Antibody Fv variants against a bacterial fluoroacetyl-CoA thioesterase

The starting design was an antibody Fv that sat across the strands and adjoining loops of one face of a bacterial fluoroacetyl-CoA thioesterase. All structures and effects on binding were computed by a model rather than measured.

Target sequence: MEFNFKEGTSIFKEAKVTENDTALKMGSGDLEVYATPAMIALMENTAKSSVIHELPVGYTTVGIEMNVKHIKGSPVGANIKCSAILIKADGKKLFFDIEASDDEGPIGNGSHIRYVVNSDDFMKRIKI

Starting design: VH: QITLKESGPTLVKPTQTLTLTCSFSGFSLDDVYVFVGWIRQPPGKALEWLALINWEDNKGHTTSLKTRLTISKDTSKNQVVLTMTNMDPVDTATYYCARLRHIKGAGVRVFDIWGQGTTVTVSS VL: ELVLTQPPSVSAAPGQKVTISCSGSSSNIELIGVSWYQQLPGTAPKLLIYDNNKRPSGIPDRFSGSKSGTSATLGITGLQTGDEADYYCGTVSLASRYAVFGGGTELTVL

Computed backbone of the complex, before any changes:
């Protein structure tokens, strides 16, 4: 099956840092600051959302690679903005540039790869 | 060849609304890597970014002027329009439109092509 | 408030080398990076350096860029009188959908 993605498609998402998004709560660190895994989850969600409306019914994407930097901490209550841009579609592989910022400026960026799958087929292969 | 050209009034009275049009050729706003932005430069002063827009109506505005600025597009005419309300003599400047391009894989955005600019004077 | 700081002026003789600095937060410089623009007298700005150290087609290799920590640097070697211009660093945050320029640096070739 061939897919017809529009390279350069971009989307923007926002999230407020909650207590549940902290490194302390998530167990990824000892401090009450925005967790790197939480930033990565927002980045993945943003990339997924940027292409979902161009997929046939029954299809989605799964993440296969995330390569990011997170160089600034953000407190609980900070507003996080995230952008994802589809820079290349190579068959079922989708390549993204990703950036996140808080109220004081950029906090992280990087690259992400997602793979197009049929949802039912993918879940059947896992349930052996 | 890629070009951008600013048009609009060159003289505006205080309190009036300025409307500037950026007409471009050699590219289209439905190029998804592209924004069009507006930058101004008061005489003898630095560049000041004002606003940007892309094909999906994702917009940004400089914080200090956010309530005075509106940016819109007409993709079929290859035009972007900036509206600035309540003009004041301190808004006298050369106004540029420019193409903002996302560079694949590098994760950077640059103003790669600029218009020639249009000088707007605000006086009684 | 995002600010990029440049020296107001620099000067050097023809044939010499000059550097122009651009200081900002580590996230703007190290994470996002800057681009450099040349504005010749009476003209619109022109892209000179992008992604900290890359040149668009047609820009000679005597123009270079680098970054370290909270500072980015434009280097110009083999100065020519035609290099007299204002030079701006700039950065763009796509996530926040805004741009900022430095205050500009006037280069004089004596």
């Amino acid at each position: 099956m061939e897919f017809n993605f529009k390279e350069g498609t971009s989307i923007f998402k926002e999230a407020k840092v909650t207590e549940n998004d902290t490194a302390l709560k998530m167990g990824s660190g000892d401090l009450e600051v925005y967790a790197t895994p939480a930033m990565i989850a927002l980045m993945e969600n943003t990339a997924k959302s940027s292409v979902i409306h161009e997929l046939p019914v029954g299809y989605t994407t799964v993440g296969i690679e995330m390569n990011v930097k997170h160089i600034k901490g953000s407190p609980v209550g900070a507003n996080i903005k995230c952008s994802a841009i589809l820079i290349k579609a190579d068959g079922k592989k989708l390549f993204f540039d990703i950036e996140a910022s808080d109220d004081e400026g950029p906090i992280g960026n990087g690259s992400h790869i997602r793979y197009v799958v049929n949802s039912d087929d993918f879940m059947k292969r896992i349930k052996i | 060849q890629i070009t951008l050209k600013e048009s609009g009034p060159t003289l505006v009275k205080p309190t009036q609304t300025l409307t500037l049009t950026c007409s471009f050729s050699g590219f289209s706003l439905d190029d998804v890597y592209v924004f069009v932005g507006w930058i101004r430069q008061p005489p003898g002063k630095a560049l000041e970014w004002l606003a940007l827009i892309n094909w999906e109506d994702n917009k940004g505005h400089t914080t200090s002027l956010k309530t005075r600025l509106t940016i819109s597009k007409d993709t079929s005419k290859n035009q972007v329009v900036l509206t600035m309300t309540n003009m004041d003599p301190v808004d006298t400047a050369t106004y540029y439109c420019a193409r903002l391009r996302h560079i694949k894989g590098a994760g950077v955005r640059v103003f790669d092509i600029w218009g020639q600019g249009t000088t707007v004077t605000v006086s009684s | 408030e995002l600010v990029l700081t440049q020296p107001p002026s620099v000067s050097a003789a023809p044939g010499q080398k000059v550097t122009i600095s651009c200081s900002g937060s580590s996230s703007n410089i190290e994470l996002i990076g800057v681009s450099w623009y040349q504005q010749l007298p009476g003209t619109a700005p022109k892209l000179l350096i992008y992604d900290n150290n890359k040149r668009p087609s047609g820009i000679p290799d005597r123009f270079s860029g680098s970054k370290s920590g909270t500072s980015a640097t434009l280097g110009i070697t083999g100065l020519q009188t035609g290099d007299e211009a204002d030079y701006y660093c700039g950065t763009v945050s796509l996530a926040s959908r805004y741009a900022v320029f430095g205050g500009g640096t006037e280069l004089t070739v004596l």

Residues are numbered sequentially along each chain, not by an antibody scheme. Binder residues are marked heavy or light, and all others belong to the target. The heavy chain lay over K6, E7, G8, F12, I85, I87 and D97, with salt bridges from heavy K104 to E7 and from heavy R109 to E99. In the light chain, CDR-L1 covered K69, I71 and the stretch from P106 to N109, while CDR-L3 ran between F12 and S101. Each mutant was made from and compared with the parent, meaning the best design up to that point.

Mutant 1 carried light L31G in CDR-L1. The leucine had rested against K69, I71 and P106 through N109, and its backbone had hydrogen-bonded to N109. Predicted affinity fell, and the starting design remained the parent. The complex could not be modelled reliably, but glycine probably left this partly nonpolar patch uncovered and may have loosened the loop.

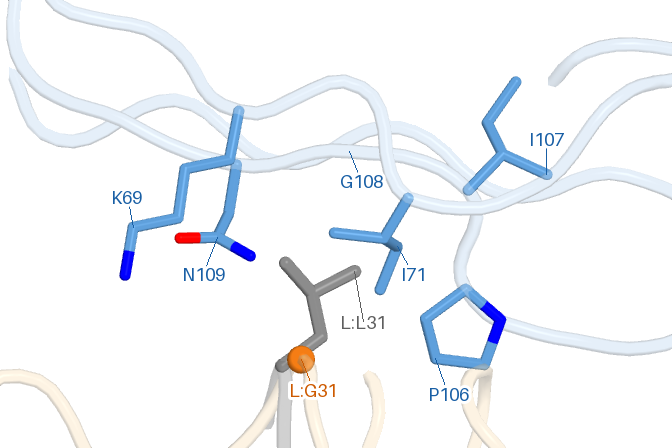
Light L31G beside target K69, I71 and P106 to N109, with the old side chain in gray, the new residue in orange and target residues in blue. These views use one predicted model apiece and draw its polar contacts as dashes; the discussion ignores those that don't recur across predictions.

Mutant 2 combined heavy Y33R in CDR-H1 with light I32L in CDR-L1. The tyrosine had contacted E7, G8, I85 and I87 and hydrogen-bonded to the backbone of G8, L86 and I87, while the isoleucine had touched E99 and P106. The pair was computed to be favorable, and this mutant became the parent. Light L32 kept the same partners, but heavy R33 touched only G8. Heavy K104 lost its contacts with E7 and I87, and heavy R109 lost its salt bridge to E99. These losses did not explain the gain, and neither swap could be credited alone.

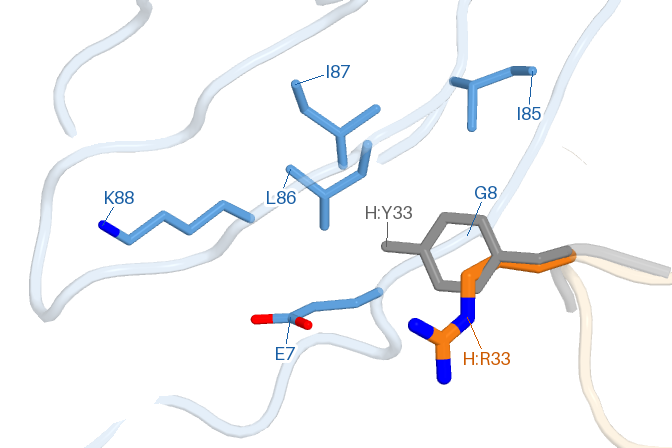
Heavy Y33R with target E7, G8 and I85 to K88.

Mutant 3 paired heavy N58T in CDR-H2 with light S93G in CDR-L3. The asparagine had lain against F12, and the serine had hydrogen-bonded to E99 and S101. Predicted affinity fell sharply, and neither swap was kept. No dependable structure emerged. Removal of the serine hydroxyl was a plausible cause, although a branched threonine beside F12 could also have contributed.

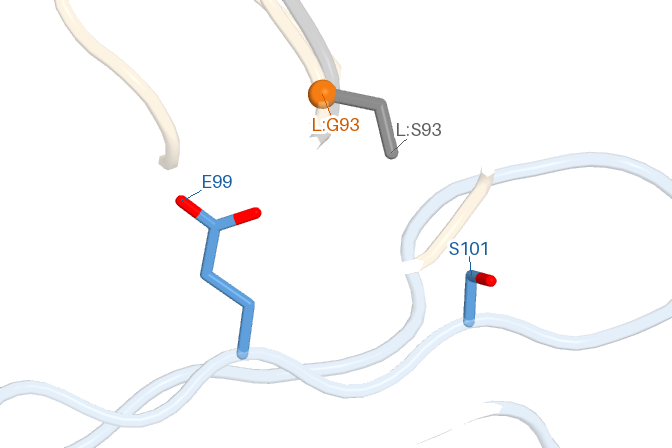
Light S93G with target E99 and S101.

Mutant 4 introduced light S27G in CDR-L1 and light S96Q in CDR-L3. Light S27 had touched P106 and hydrogen-bonded to its backbone, and light S96 had hydrogen-bonded to S101. Predicted affinity rose, and both swaps passed into the parent. The glycine only grazed I71 and P106, the glutamine lay against S101, and light A95 lost contact with A100. The longer polar side chain may have fitted better over S101, or the glycine may have let CDR-L1 relax, but the two effects were not separated.

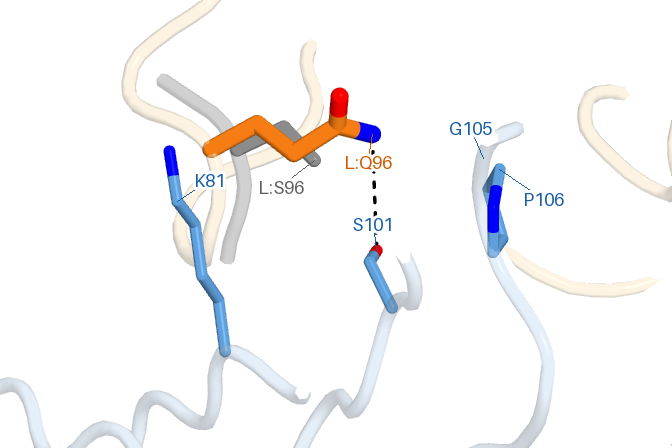
Light S96Q with target K81, S101, G105 and P106.

In mutant 5, heavy R33W replaced the arginine touching G8, and light Q96I replaced the glutamine touching S101. The combination was computed to be strongly unfavorable, so the parent stood. The model could not place this Fv with confidence. A bulky indole near G8 or a branched nonpolar group beside the S101 hydroxyl might each have fitted poorly.

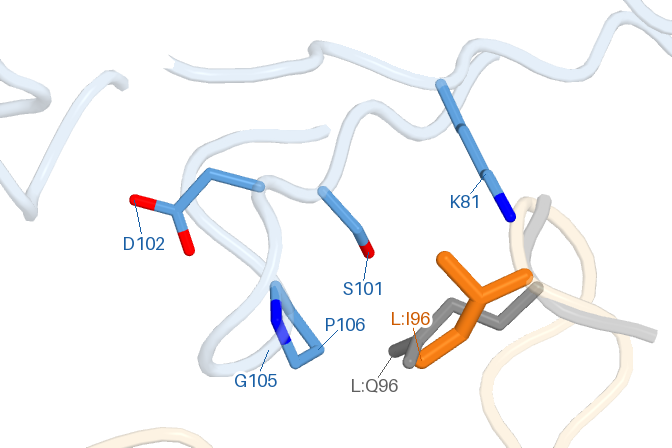
Light Q96I with target K81, S101, D102, G105 and P106.

Mutant 6 carried the single swap light A95L in CDR-L3. The alanine had nestled against K81, C82 and E99, with backbone hydrogen bonds to S83 and E99. A large fall in predicted affinity followed, and alanine was retained. The mutant's binding geometry was uncertain. Because the loop backbone ran so close to the target's strands here, there was probably no room for leucine without disturbing those hydrogen bonds.

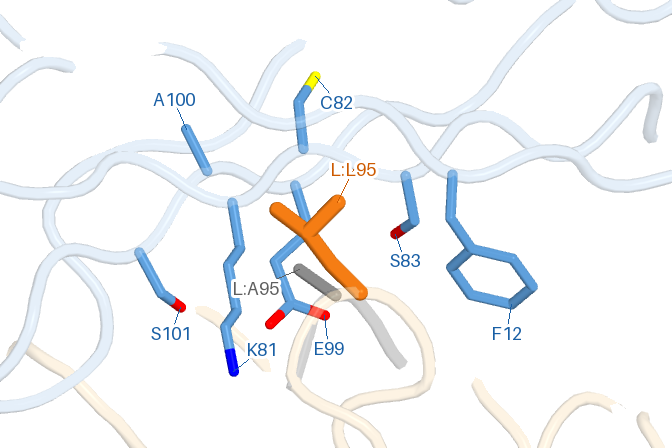
Light A95L laid onto the parent's pose, with target F12, K81 to S83 and E99 to S101.

Mutant 7 joined heavy R33Y, a return to the starting residue, with heavy K104N in CDR-H3. The arginine had touched G8, and the lysine had no persistent target contact in the parent. Predicted affinity was essentially unchanged, and the parent was kept. The tyrosine met K6 and G8 without recovering its original hydrogen bonds, and the asparagine found no stable partner. Heavy F35 gained contact with F12, whereas heavy H102 lost I87, light L31 lost K69, and light A95 lost its backbone bond to E99. Unless the swaps offset each other, arginine and tyrosine served about equally well at heavy position 33.

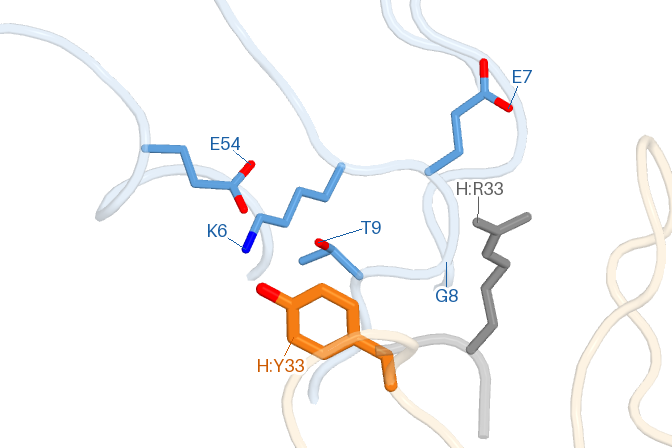
Heavy R33Y with target K6, E7, G8, T9 and E54.

Mutant 8 contained heavy V32K in CDR-H1 and light E30F in CDR-L1. The valine had contacted K6, G8 and T9, and the glutamate had leaned on I71. Together the swaps were computed to be highly unfavorable, and they were dropped. With no trustworthy structure, the cause remained open. The new lysine may have been repelled by K6, or the phenyl ring may have been too bulky beside I71.

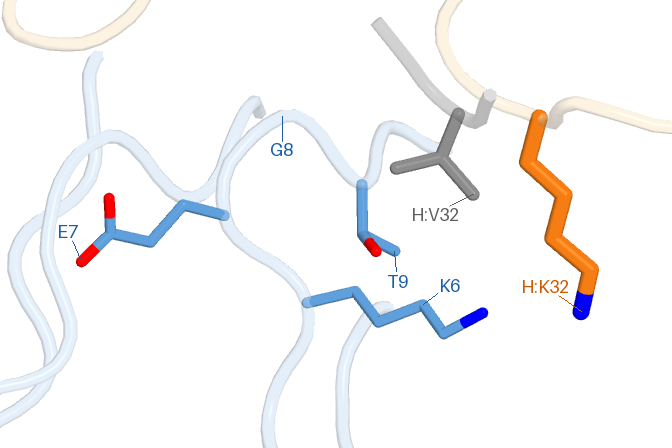
Heavy V32K with target K6 to T9.

Mutant 9 combined light L31W with light Q96E. The leucine had covered K69, I71 and P106 through N109, and the glutamine had touched S101. Predicted affinity fell steeply, leaving the parent in place. The model gave no reliable arrangement of the complex. Tryptophan may have overfilled the leucine's site, while glutamate would have brought a negative charge near E99 and D102.

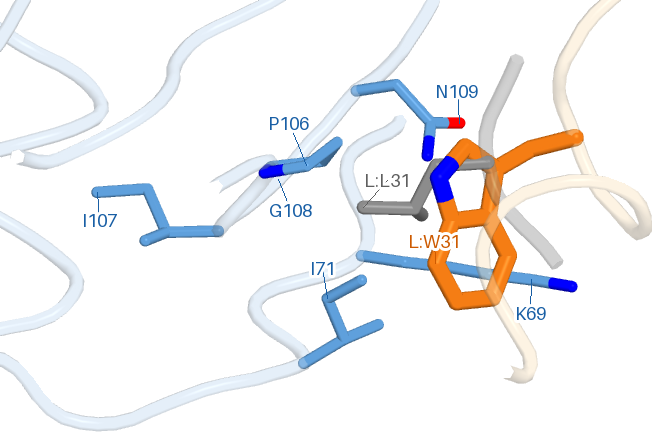
Light L31W with target K69, I71 and P106 to N109.

Mutant 10 carried light N28I alone, at a CDR-L1 position where asparagine had only brushed P106. The swap was computed to be favorable and was carried into the parent. Isoleucine made similarly faint contact with P106, so the contacts did not account for the improvement. An effect on the shape or internal packing of the loop was one possibility.

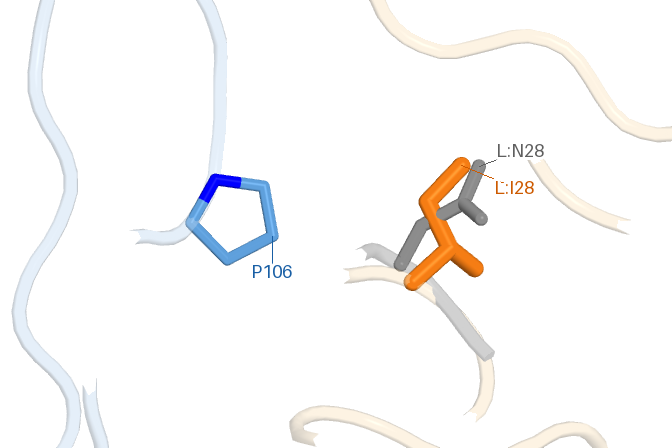
Light N28I with target P106.

Mutant 11 paired heavy V32G with heavy R109Y in CDR-H3. In the parent, the valine had touched K6 and T9, and the arginine had hydrogen-bonded to S10 and the backbone of G8. Predicted affinity fell, and the swaps were not adopted. The glycine only skimmed G8, S10 and I85, and the tyrosine scarcely reached I85. Heavy H102 lost contact with G8 but hydrogen-bonded to D97, and further bonds linked the heavy D30 backbone to K6 and heavy E56 to S10. These apparently did not make up for the valine's packing and the arginine's hydrogen bonds.

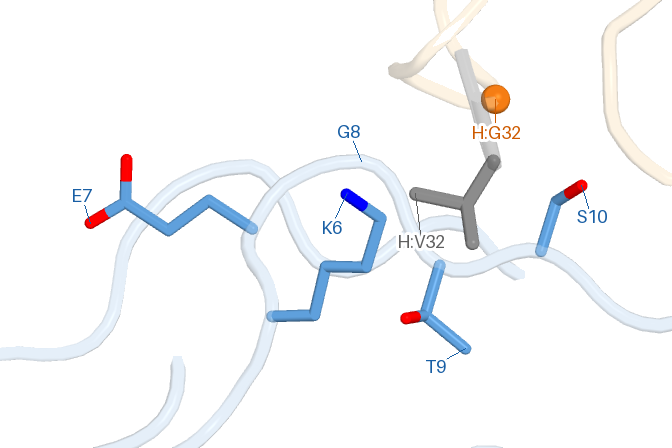
Heavy V32G with target K6 to S10.

Mutant 12 made two CDR-L3 swaps, light Q96S and light Y98V. The glutamine had lain against S101 and hydrogen-bonded to it, while the tyrosine had no lasting target contact. The pair was computed to be roughly neutral, and the parent did not change. The serine made only marginal contact with K81, E99 and S101, and the valine did not engage the target. This suggested that either serine or glutamine could serve at light position 96, and it cautioned against crediting glutamine for the gain in mutant 4.

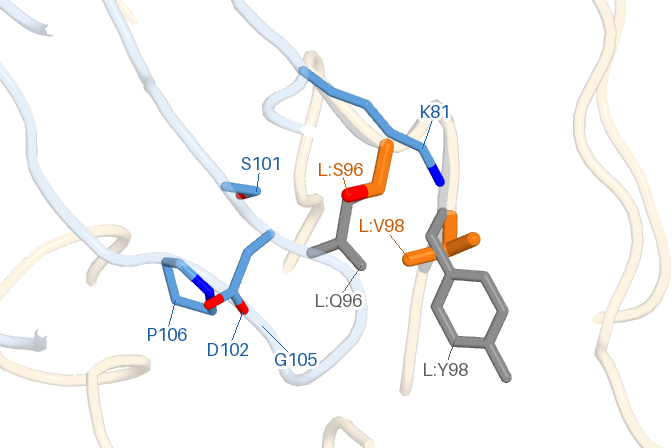
Light Q96S and light Y98V with target K81, S101, D102, G105 and P106.

Mutant 13 altered the same loop with light A95N and light R97Y. The alanine had fitted against K81, C82 and E99, its backbone bonded to S83 and E99. The arginine had contacted F12 and formed a salt bridge with E14, although it lay near the positive charge of K81. Predicted affinity fell far below that of the parent, which was retained. The new contacts could not be assigned with confidence. Asparagine may have crowded the alanine's site, as inferred for leucine, and tyrosine could not have supplied the salt bridge.

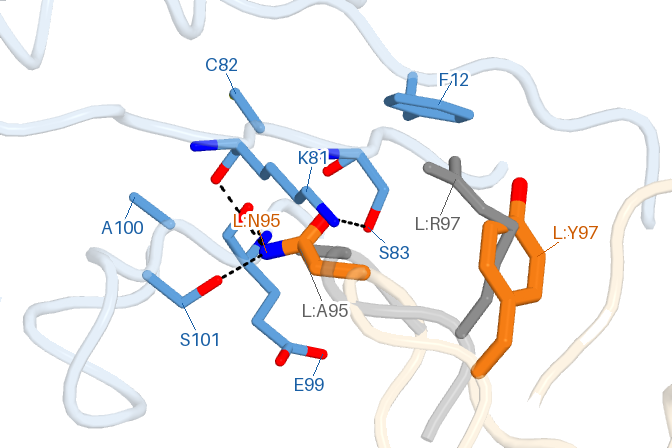
Light A95N and light R97Y with target F12, K81 to S83 and E99 to S101.

Mutant 14 carried heavy E56A and heavy N58R in CDR-H2. The glutamate had just reached S10, and the asparagine had rested on F12. This pair was computed to be strongly unfavorable and was set aside. The alanine had no consistent contact, while the arginine still met F12. Heavy R33 gained contact with E7, and light Q96 lost its hydrogen bond to S101. These modest changes did not readily explain so large a fall, though the loop's more positive charge or the arginine's bulk may have mattered.

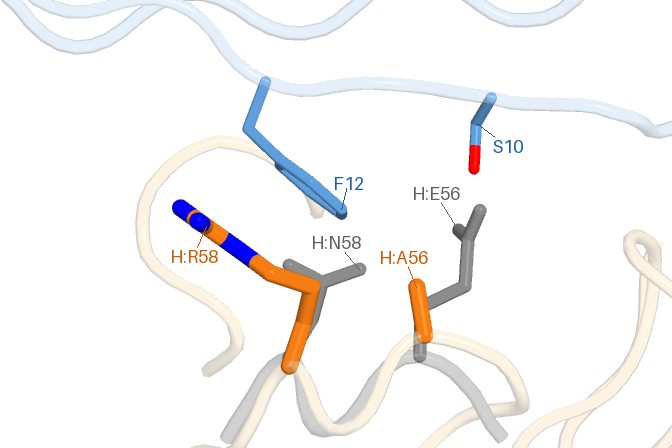
Heavy N58R and heavy E56A with target S10 and F12.

Mutant 15 carried light L94V in CDR-L3. The leucine had spanned F12, S83 and I85, with a backbone hydrogen bond to E99. Predicted affinity fell sharply, and leucine was kept. Valine preserved the backbone bond and the contacts with F12 and S83 but no longer reached I85. Heavy H102 also lost I87 and light Q96 lost its bond to S101, while heavy R33 gained contact with E7. The shorter, beta-branched side chain probably could not bridge the nonpolar surface from F12 to I85.

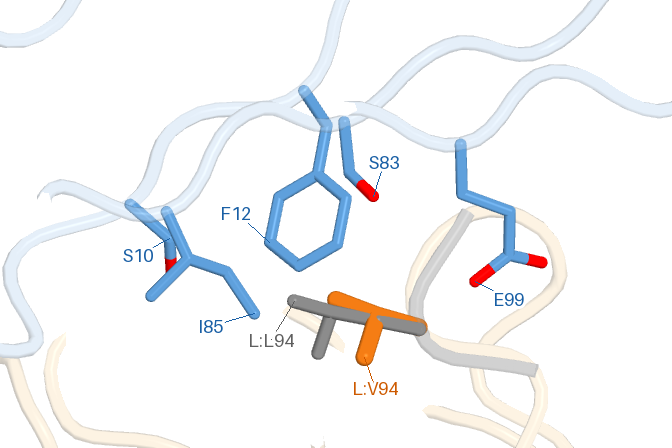
Light L94V with target S10, F12, S83, I85 and E99.

The best design overall was mutant 10, which carried heavy Y33R together with light S27G, N28I, I32L and S96Q. Its predicted affinity was far above that of the starting design, and its interface was modelled with confidence.

Final design: VH: QITLKESGPTLVKPTQTLTLTCSFSGFSLDDVRVFVGWIRQPPGKALEWLALINWEDNKGHTTSLKTRLTISKDTSKNQVVLTMTNMDPVDTATYYCARLRHIKGAGVRVFDIWGQGTTVTVSS VL: ELVLTQPPSVSAAPGQKVTISCSGSSGIIELLGVSWYQQLPGTAPKLLIYDNNKRPSGIPDRFSGSKSGTSATLGITGLQTGDEADYYCGTVSLAQRYAVFGGGTELTVL

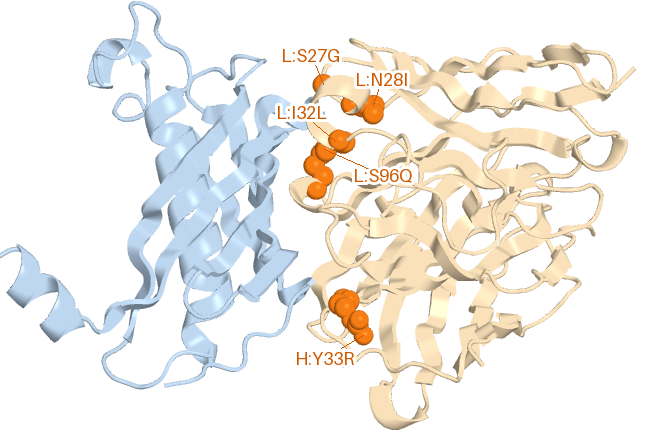
The whole final complex, with the target in pale blue, the binder in pale orange and the side chains that differ from the start as orange spheres.

Taken together, the predictions favored a binder that held the CDR-L3 backbone against S83 and E99 and covered the nearby nonpolar patches with side chains of matching size. Single swaps gave the clearest evidence: leucine at light 94 to span F12 and I85, a small alanine at light 95, and leucine at light 31 over I71 and P106 to N109. Isoleucine was also preferred to asparagine at light 28, despite little direct contact. Paired swaps gave less certain support to serine at light 93 beside E99, arginine at light 97 opposite E14, and an uncharged polar residue at light 96. In the heavy chain, they likewise pointed to valine at 32 against K6 and T9, asparagine at 58 on F12, and arginine at 109 bonding to G8 and S10. The predictions argued against enlarging light A95, shortening light L94 or removing the light L31 side chain and, more tentatively, against tryptophan at light 31 or heavy 33 and added positive charge at heavy 32 or 58.